A lone tyrosine, ringed by glutamates and aspartates, marked the binding site on this target, a response regulator from Nisaea (the sequence may be just one domain of the protein). The site took in two helices and nearby loops, and the binder was a 90-residue minibinder. Nothing here was measured in the lab: all structures and effects on binding are computed predictions.

Target: MEQSQSNVHHRNDTVEQVILVVDDEPEICDYVETVAEEMGIAAVTSVTAKQFMQLYGTTRPAGIVMDIVMPDMDGIELVQWLGEQGHGIPVLLMSGYTPTYADSLVDIAKGCGVRISGRLTKPFAIDDLEAALTALVRPQVSDAQPGTGASDT

Starting binder: NKSLEEKLIEIFNEFIEEEEEEESEDEEEKEEMLRQLRKMNRKAMRVLEKGDKRRALRFVRYFMRPQKDRKVIRVLRRMIEALEEELESQ

Here is the predicted structure of the unmutated complex.
Amino acid sequence: MEQSQSNVHHRNDTVEQVILVVDDEPEICDYVETVAEEMGIAAVTSVTAKQFMQLYGTTRPAGIVMDIVMPDMDGIELVQWLGEQGHGIPVLLMSGYTPTYADSLVDIAKGCGVRISGRLTKPFAIDDLEAALTALVRPQVSDAQPGTGASDT
Amino acid sequence: NKSLEEKLIEIFNEFIEEEEEEESEDEEEKEEMLRQLRKMNRKAMRVLEKGDKRRALRFVRYFMRPQKDRKVIRVLRRMIEALEEELESQ
């Protein structure tokens, strides 16, 4: 306990957490960025999948927020590409659609080794976005978690 | 003579004061509405403090999209109109 938890909670002045956002609607990118900044999370936004892929290579984000439907690339293609990168960066999906396409994308992500941290339906409330962003950037905890309260908190 | 920030604060506080003084059959629902509105306003003001009026406008517009309460929509529109007026005068 003293070795691992106290240092993480109290004196973590390491690298600022950065997320990448990809959505072809600039207003959505701005909204996510604004909420993230108030939470102390830096956001770098992109409005095309190509721009996102370039940023991914130079940023190494703590999490990705991505729209399921984009004009320049199929969401399935982007998820497959993320799986090829192999870094295990968690993904928060944004969707304005019914669950059918989103469910297919989640299934494909599992097959590619891409972790989906959650899904938001557009338009979403501030509280829902904040909760989703918190879950997105939470440090990954292996089965070595101390086991206090079985919850992931 | 009022700054944009002062205009927005007046619009918002007037609404909050009216709602806090009104009787409500759904007190929990009203308190949640007010909490969300206060959170929105705080974030919008912080964006304005950084000087980014257009981003503040887009933020309030997006917040308004899911709203169904007519009184909430009306106060948000007043805030949006003040922001739009400021941007047109640049």

The tyrosine, the target's Y31, formed a largely nonpolar patch with I28, P123, F124 and I126. The starting binder covered it with F59, Y62, F63 and P66 of its helix 3, while arginines and lysines on helices 2 and 3 met the acidic rim. Each mutant was made from the current lead, at first the starting binder, and compared with it. Mutations are always in the binder, and the residues they contact are the target's.

## Mutant 1: R55W and R58H

R55 lay against the target's E33 and T34, with salt bridges to E33 and E37 and a hydrogen bond to T34. R58 rested on E27 and paired with D30. Replacing them with tryptophan and histidine gave a poorer predicted binder. The mutant could not be placed on the target with confidence. Giving up positive charge opposite an acidic helix may have hurt, though neither mutation could be blamed individually.

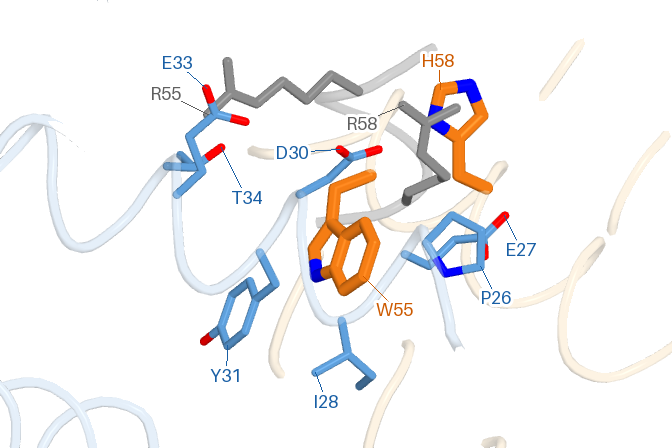
R55W and R58H near the target's E27, D30, E33 and T34, with old side chains in gray, new ones in orange and target residues in blue. Each close-up shows one of several predicted models, with close polar atoms joined by dashes; the description keeps to bonds found in a majority of the models.

## Mutant 2: F59Y

F59 packed against the target's Y31 and T34, and tyrosine added only a hydroxyl to its ring. Predicted binding was reduced, and no reliable binding mode emerged. The likely reason is that a hydroxyl is costly to bury in a snug, mostly nonpolar spot unless it finds a hydrogen-bond partner.

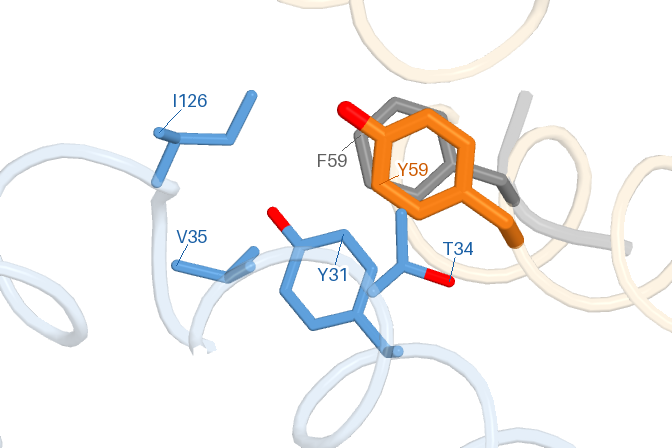
F59Y with the target's Y31, T34, V35 and I126.

## Mutant 3: K2R and P66T

K2, in a loop at the binder's N-terminus, had no lasting contact with the target, while P66 in helix 3 sat on the target's P123. Together the mutations were predicted to boost binding, and the mutant became the current lead.

R2 stayed clear of the target, and T66 still sat on P123. Elsewhere, the binder's R55 and R58 settled against D30, while its K39, Y62 and R65 lost their packing on E130, F124 and P123 respectively. These mixed shifts did not explain the gain. Removing a proline may have eased the helix, but P66T was not tested alone.

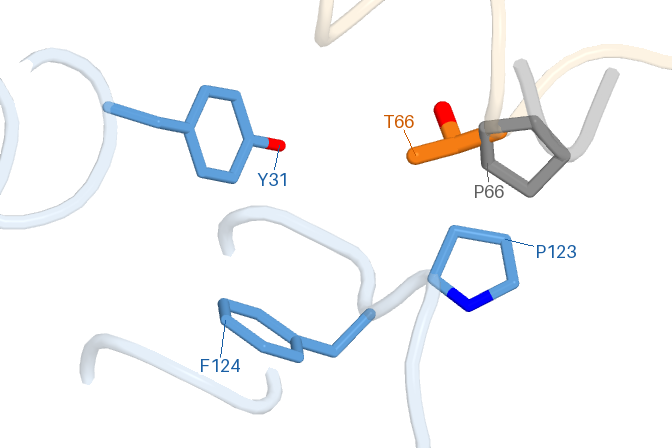
P66T with the target's Y31, P123 and F124.

## Mutant 4: R61Y

R61, on helix 3, leaned on the target's E27. With tyrosine in its place, the mutant was a poorer predicted binder. Y61 only grazed E27, although the binder's K39 regained its packing on E130. A long, positive side chain probably suited this glutamate better than a stiff, neutral ring.

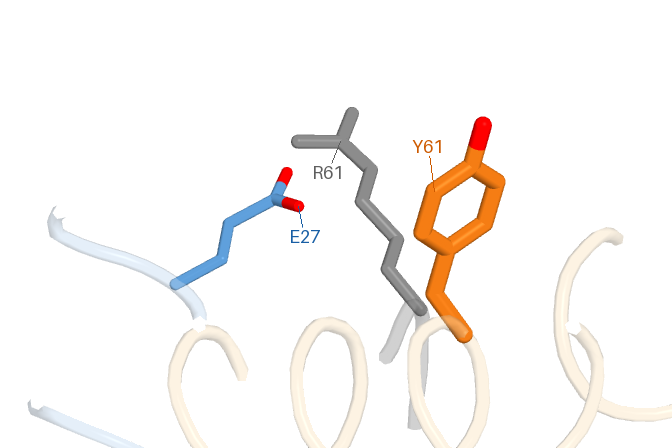
R61Y beside the target's E27.

## Mutant 5: Y62M and R65Y

Y62 nestled among the target's I28, Y31 and P123, and R65 formed salt bridges with E25 and E27. The pair of mutations was predicted to diminish binding sharply, and the complex had no dependable arrangement. The mutant had lost both a broad ring on the nonpolar patch and a charge at its edge, and either could have mattered.

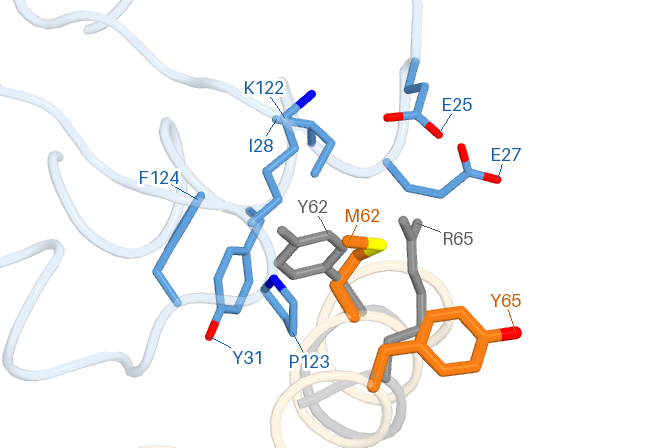
Y62M and R65Y among the target's E25, E27, I28, Y31 and P123.

## Mutant 6: R58E and T66L

R58 lay along the target's E27 and D30, forming a salt bridge to the latter, and T66 touched P123. With glutamate and leucine at these positions, predicted binding was greatly reduced. No pose could be trusted. A glutamate facing acidic residues would be expected to repel them, but the leucine may also have contributed.

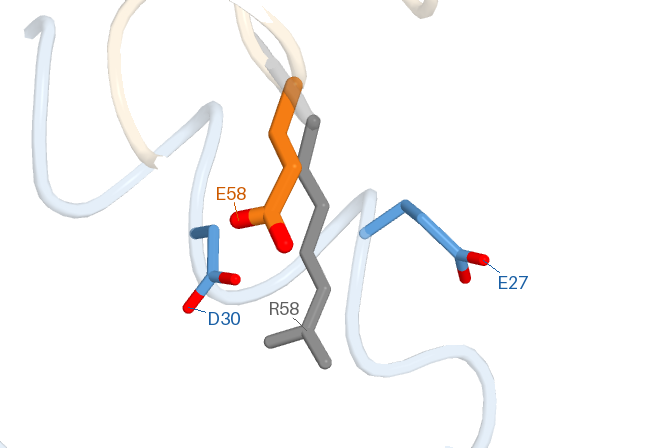
R58E opposite the target's E27 and D30.

## Mutant 7: R35Q and K43R

On helix 2, R35 paired with the target's D127. K43 packed against E38 and I126 and made salt bridges to E38 and E130. This mutant was a poorer predicted binder, and its position on the target was uncertain. Glutamine could not keep the ion pair with D127, and arginine's wide tip may have fitted poorly beside I126. The two effects could not be separated.

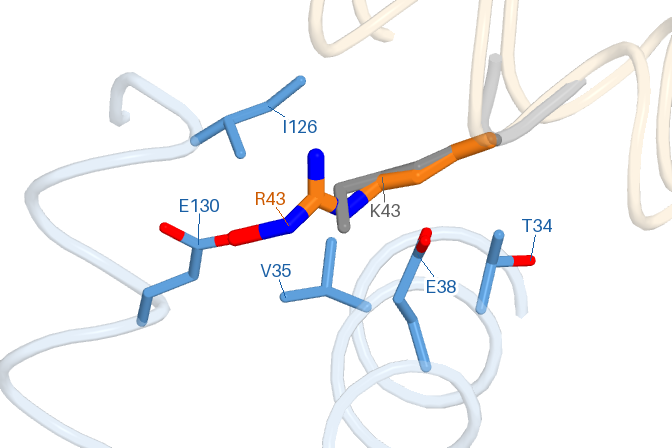
K43R with the target's E38, I126 and E130.

## Mutant 8: R61Y and F63Y

R61 contacted the target's E27, and F63 rested on I126. Turning both into tyrosine was predicted to diminish binding, and the model found no convincing placement. R61Y had already been unfavorable alone, so the result said little about the added hydroxyl at position 63.

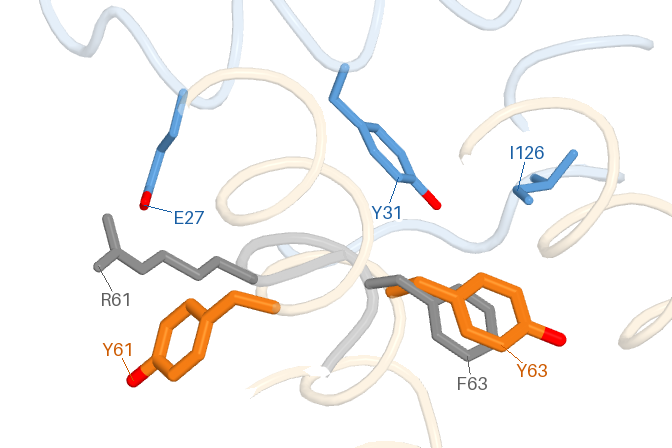
F63Y and R61Y with the target's E27, Y31 and I126.

## Mutant 9: R35Y and F63M

These mutations replaced R35, the salt-bridge partner of the target's D127, and F63, which covered I126. The result was a much poorer predicted binder with no well-defined pose. Tyrosine lacks the charge to pair with an aspartate, and flexible methionine may have covered I126 less well than a flat ring.

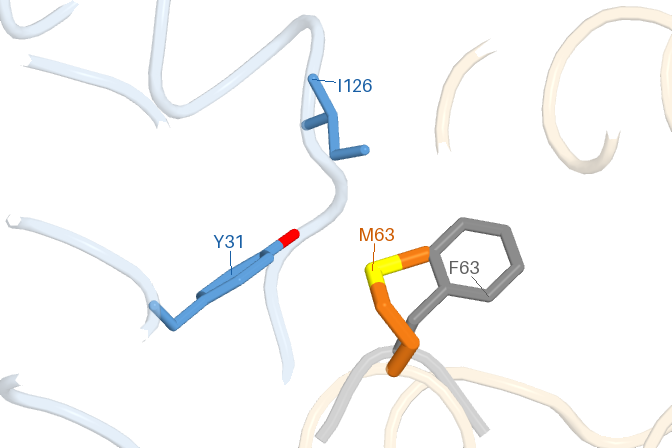
F63M next to the target's Y31 and I126.

## Mutant 10: F63L and R65M

F63 again started on the target's I126, with R65 bridging to E25 and E27. When they became leucine and methionine, predicted binding was reduced. The binder was not reliably docked. Both new side chains were hydrophobic, but that apparently did not make up for the lost ring, the lost charge, or both.

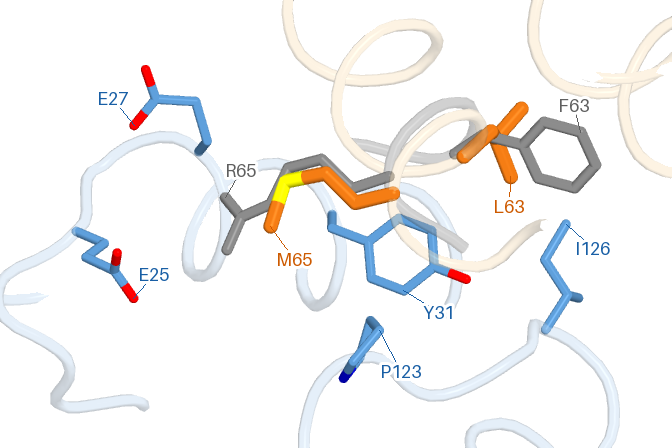
F63L and R65M with the target's E25, E27, P123 and I126.

## Mutant 11: R55I and F59Y

In the current lead, R55 packed on the target's D30 and E33 and paired with E33 and E37, while F59 lay on Y31 and T34. The double mutant was a far poorer predicted binder and yielded no credible complex. F59Y alone had done less harm, which suggested an extra cost from isoleucine, a short side chain unable to form salt bridges.

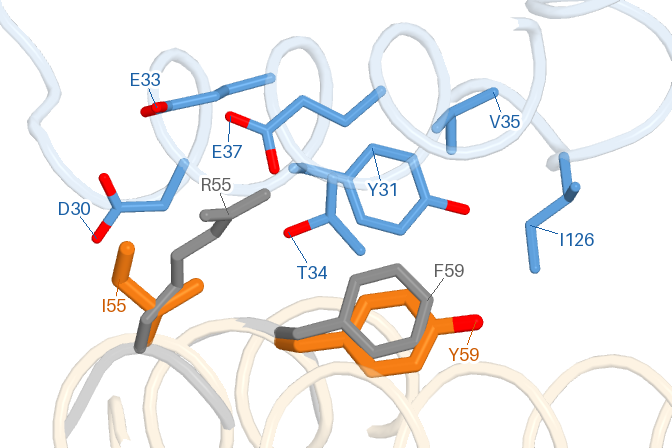
R55I and F59Y laid onto the earlier design's pose, with the target's Y31, E33, T34 and E37.

## Mutant 12: K43M and T66E

K43 lay against the target's E38 and I126, with salt bridges to E38 and E130, and T66 sat on P123. With methionine and glutamate here, predicted binding was improved, and both mutations joined R2 in the current lead.

M43 gave up the salt bridges but kept the packing on E38 and I126. E66 stayed on P123 and also reached A125. Position 43 may have served mainly as a nonpolar cover for I126, and the longer side chain at 66 may have helped by touching more of the target's loop. Neither mutation was tested separately.

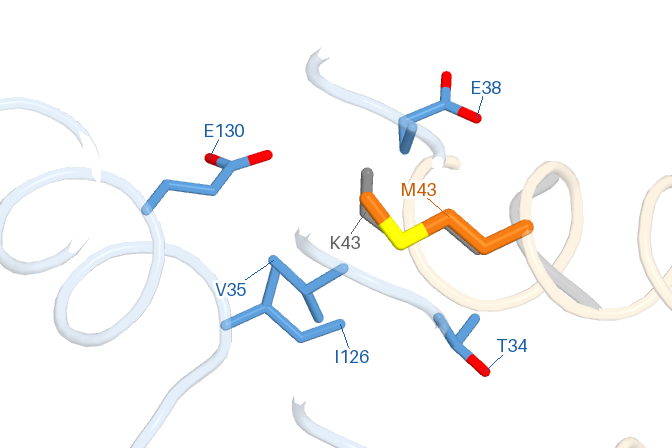
K43M with the target's E38, I126 and E130.

## Mutant 13: R35Q and R65V

R35 formed a salt bridge with the target's D127, and R65 one with E27. Neutralizing both was predicted to diminish binding. Q35 made no persistent contact, and V65 packed on P123 instead of pairing with E27. The binder's E32 was also no longer close to the like-charged D127, but that relief and the new packing seemed not to repay the lost ion pairs.

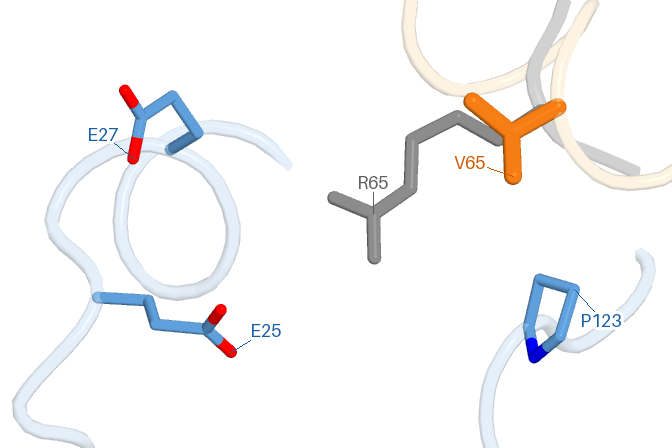
R65V near the target's E25, E27 and P123.

## Mutant 14: R42Y

R42, on helix 2, paired with the target's E38. Tyrosine at this position made a much poorer predicted binder. Y42 scarcely reached E38, and the binder's K50 picked up a salt bridge to that glutamate. The lost charge was a plausible cause, though the contacts alone hardly accounted for so large a drop.

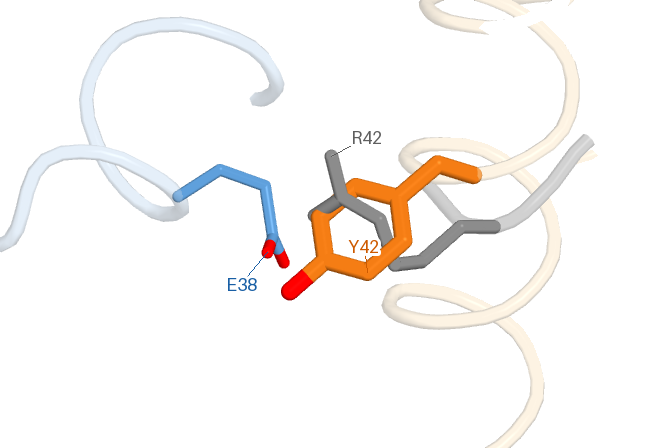
R42Y beside the target's E38.

## Mutant 15: R58G

R58 rested on the target's E27 and formed a salt bridge with D30, and glycine removed the side chain altogether. This was predicted to boost binding greatly, and the mutant became the current lead.

G58 made only faint contact with E27 and D30. However, the binder's R61 now packed on E27 and formed a salt bridge with it, and its V47 came to rest on T34. Removing bulk may have let the helices seat more closely. That would fit the earlier mutants with histidine or glutamate here, which kept a sizeable side chain, although each also carried a second mutation.

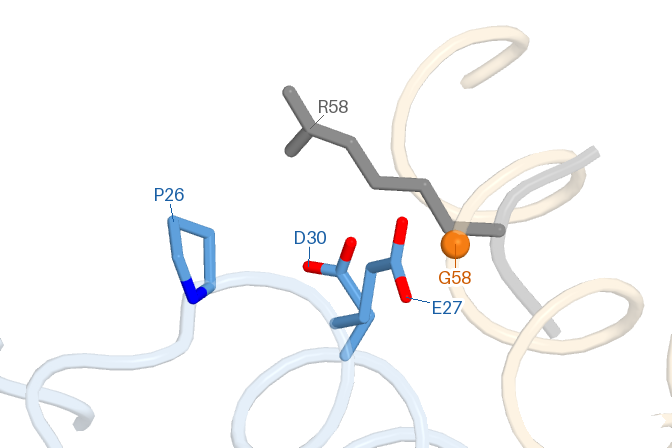
R58G with the target's P26, E27 and D30.

## Mutant 16: F59Q

F59 now touched the target's I126 as well as Y31 and T34. With glutamine in its place, predicted binding was severely reduced, and no pose was found with any certainty. As with tyrosine, a polar group was probably unwelcome in this spot, and glutamine also lacked the ring's packing surface.

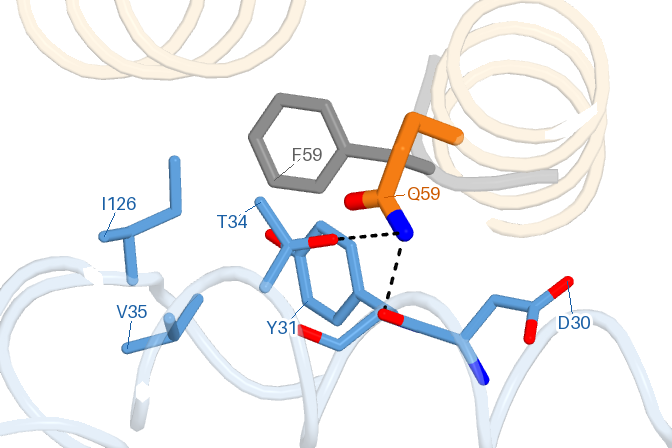
F59Q among the target's Y31, T34, V35 and I126.

## Mutant 17: R42Y and R65Y

By this stage R42 had no stable contact with the target, and R65 paired with E25. The double tyrosine mutant was a poorer predicted binder. Y42 merely brushed E38, and Y65 did the same to P123. The mutant had traded a salt bridge for little packing, and its lower positive charge may also have weakened attraction to the acidic surface.

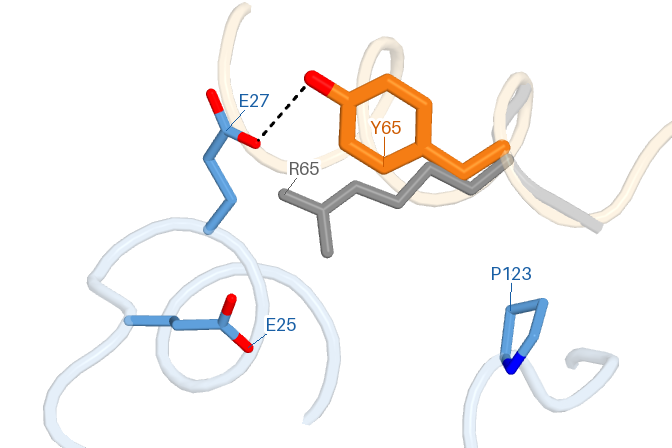
R65Y near the target's E25, E27 and P123.

## Mutant 18: E32H

E32, on helix 2, sat close to the like charge of the target's D127. Histidine left predicted binding essentially unchanged, and the mutation was not kept. H32 hardly touched D127. The binder's Q36 gained a hydrogen bond to that aspartate while its R35 lost the salt bridge, so the gains and losses may have cancelled.

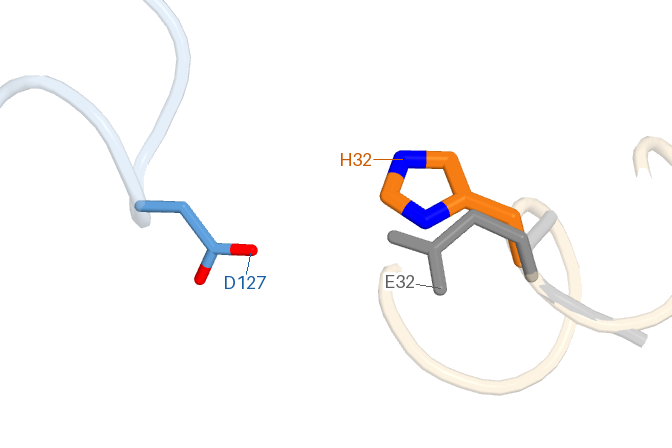
E32H beside the target's D127.

## The final design and what the predictions favored

The best design was mutant 15, which differed from the start by K2R, K43M, R58G and P66E. It was a far better predicted binder than the starting design, and its interface was modelled with confidence.

Final binder: NRSLEEKLIEIFNEFIEEEEEEESEDEEEKEEMLRQLRKMNRMAMRVLEKGDKRRALGFVRYFMREQKDRKVIRVLRRMIEALEEELESQ

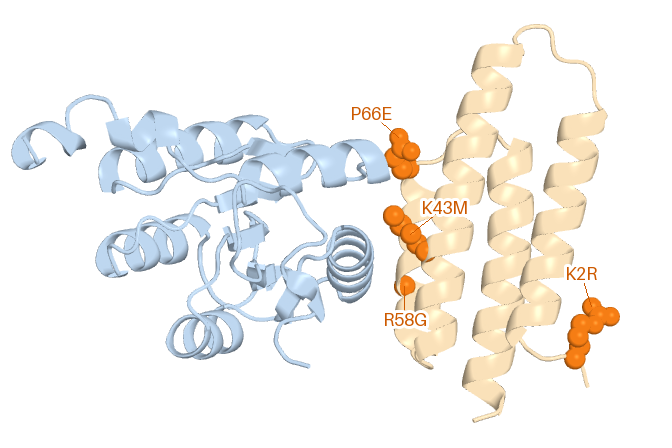
The whole final complex, with the target in pale blue, the binder in pale orange and the side chains that differ from the start as orange spheres.

The predictions favored an aromatic center, with the binder's F59, Y62 and F63 gathered on the target's Y31 and reaching I28, P123, F124 and I126. The evidence was clearest for phenylalanine at 59, since 62 and 63 were changed only in double mutants. Beside this center, methionine at 43 on I126 and glutamate at 66 on the P123 loop were favored as a pair.

Around the rim, the predictions favored long, positive side chains. The binder's R55 met E33 and E37, R61 met E27, R65 met E25, and R35 met D127. Its K39, R46 and K50 also formed salt bridges but were never varied. Not every salt bridge was worth keeping, however: the largest predicted gain came from glycine at 58, where room seemed to matter more than charge. The changes to avoid, by these predictions, were polar groups at 59, tyrosine in place of the arginines at 42 and 61, and probably an acidic side chain at 58, facing the target's E27 and D30.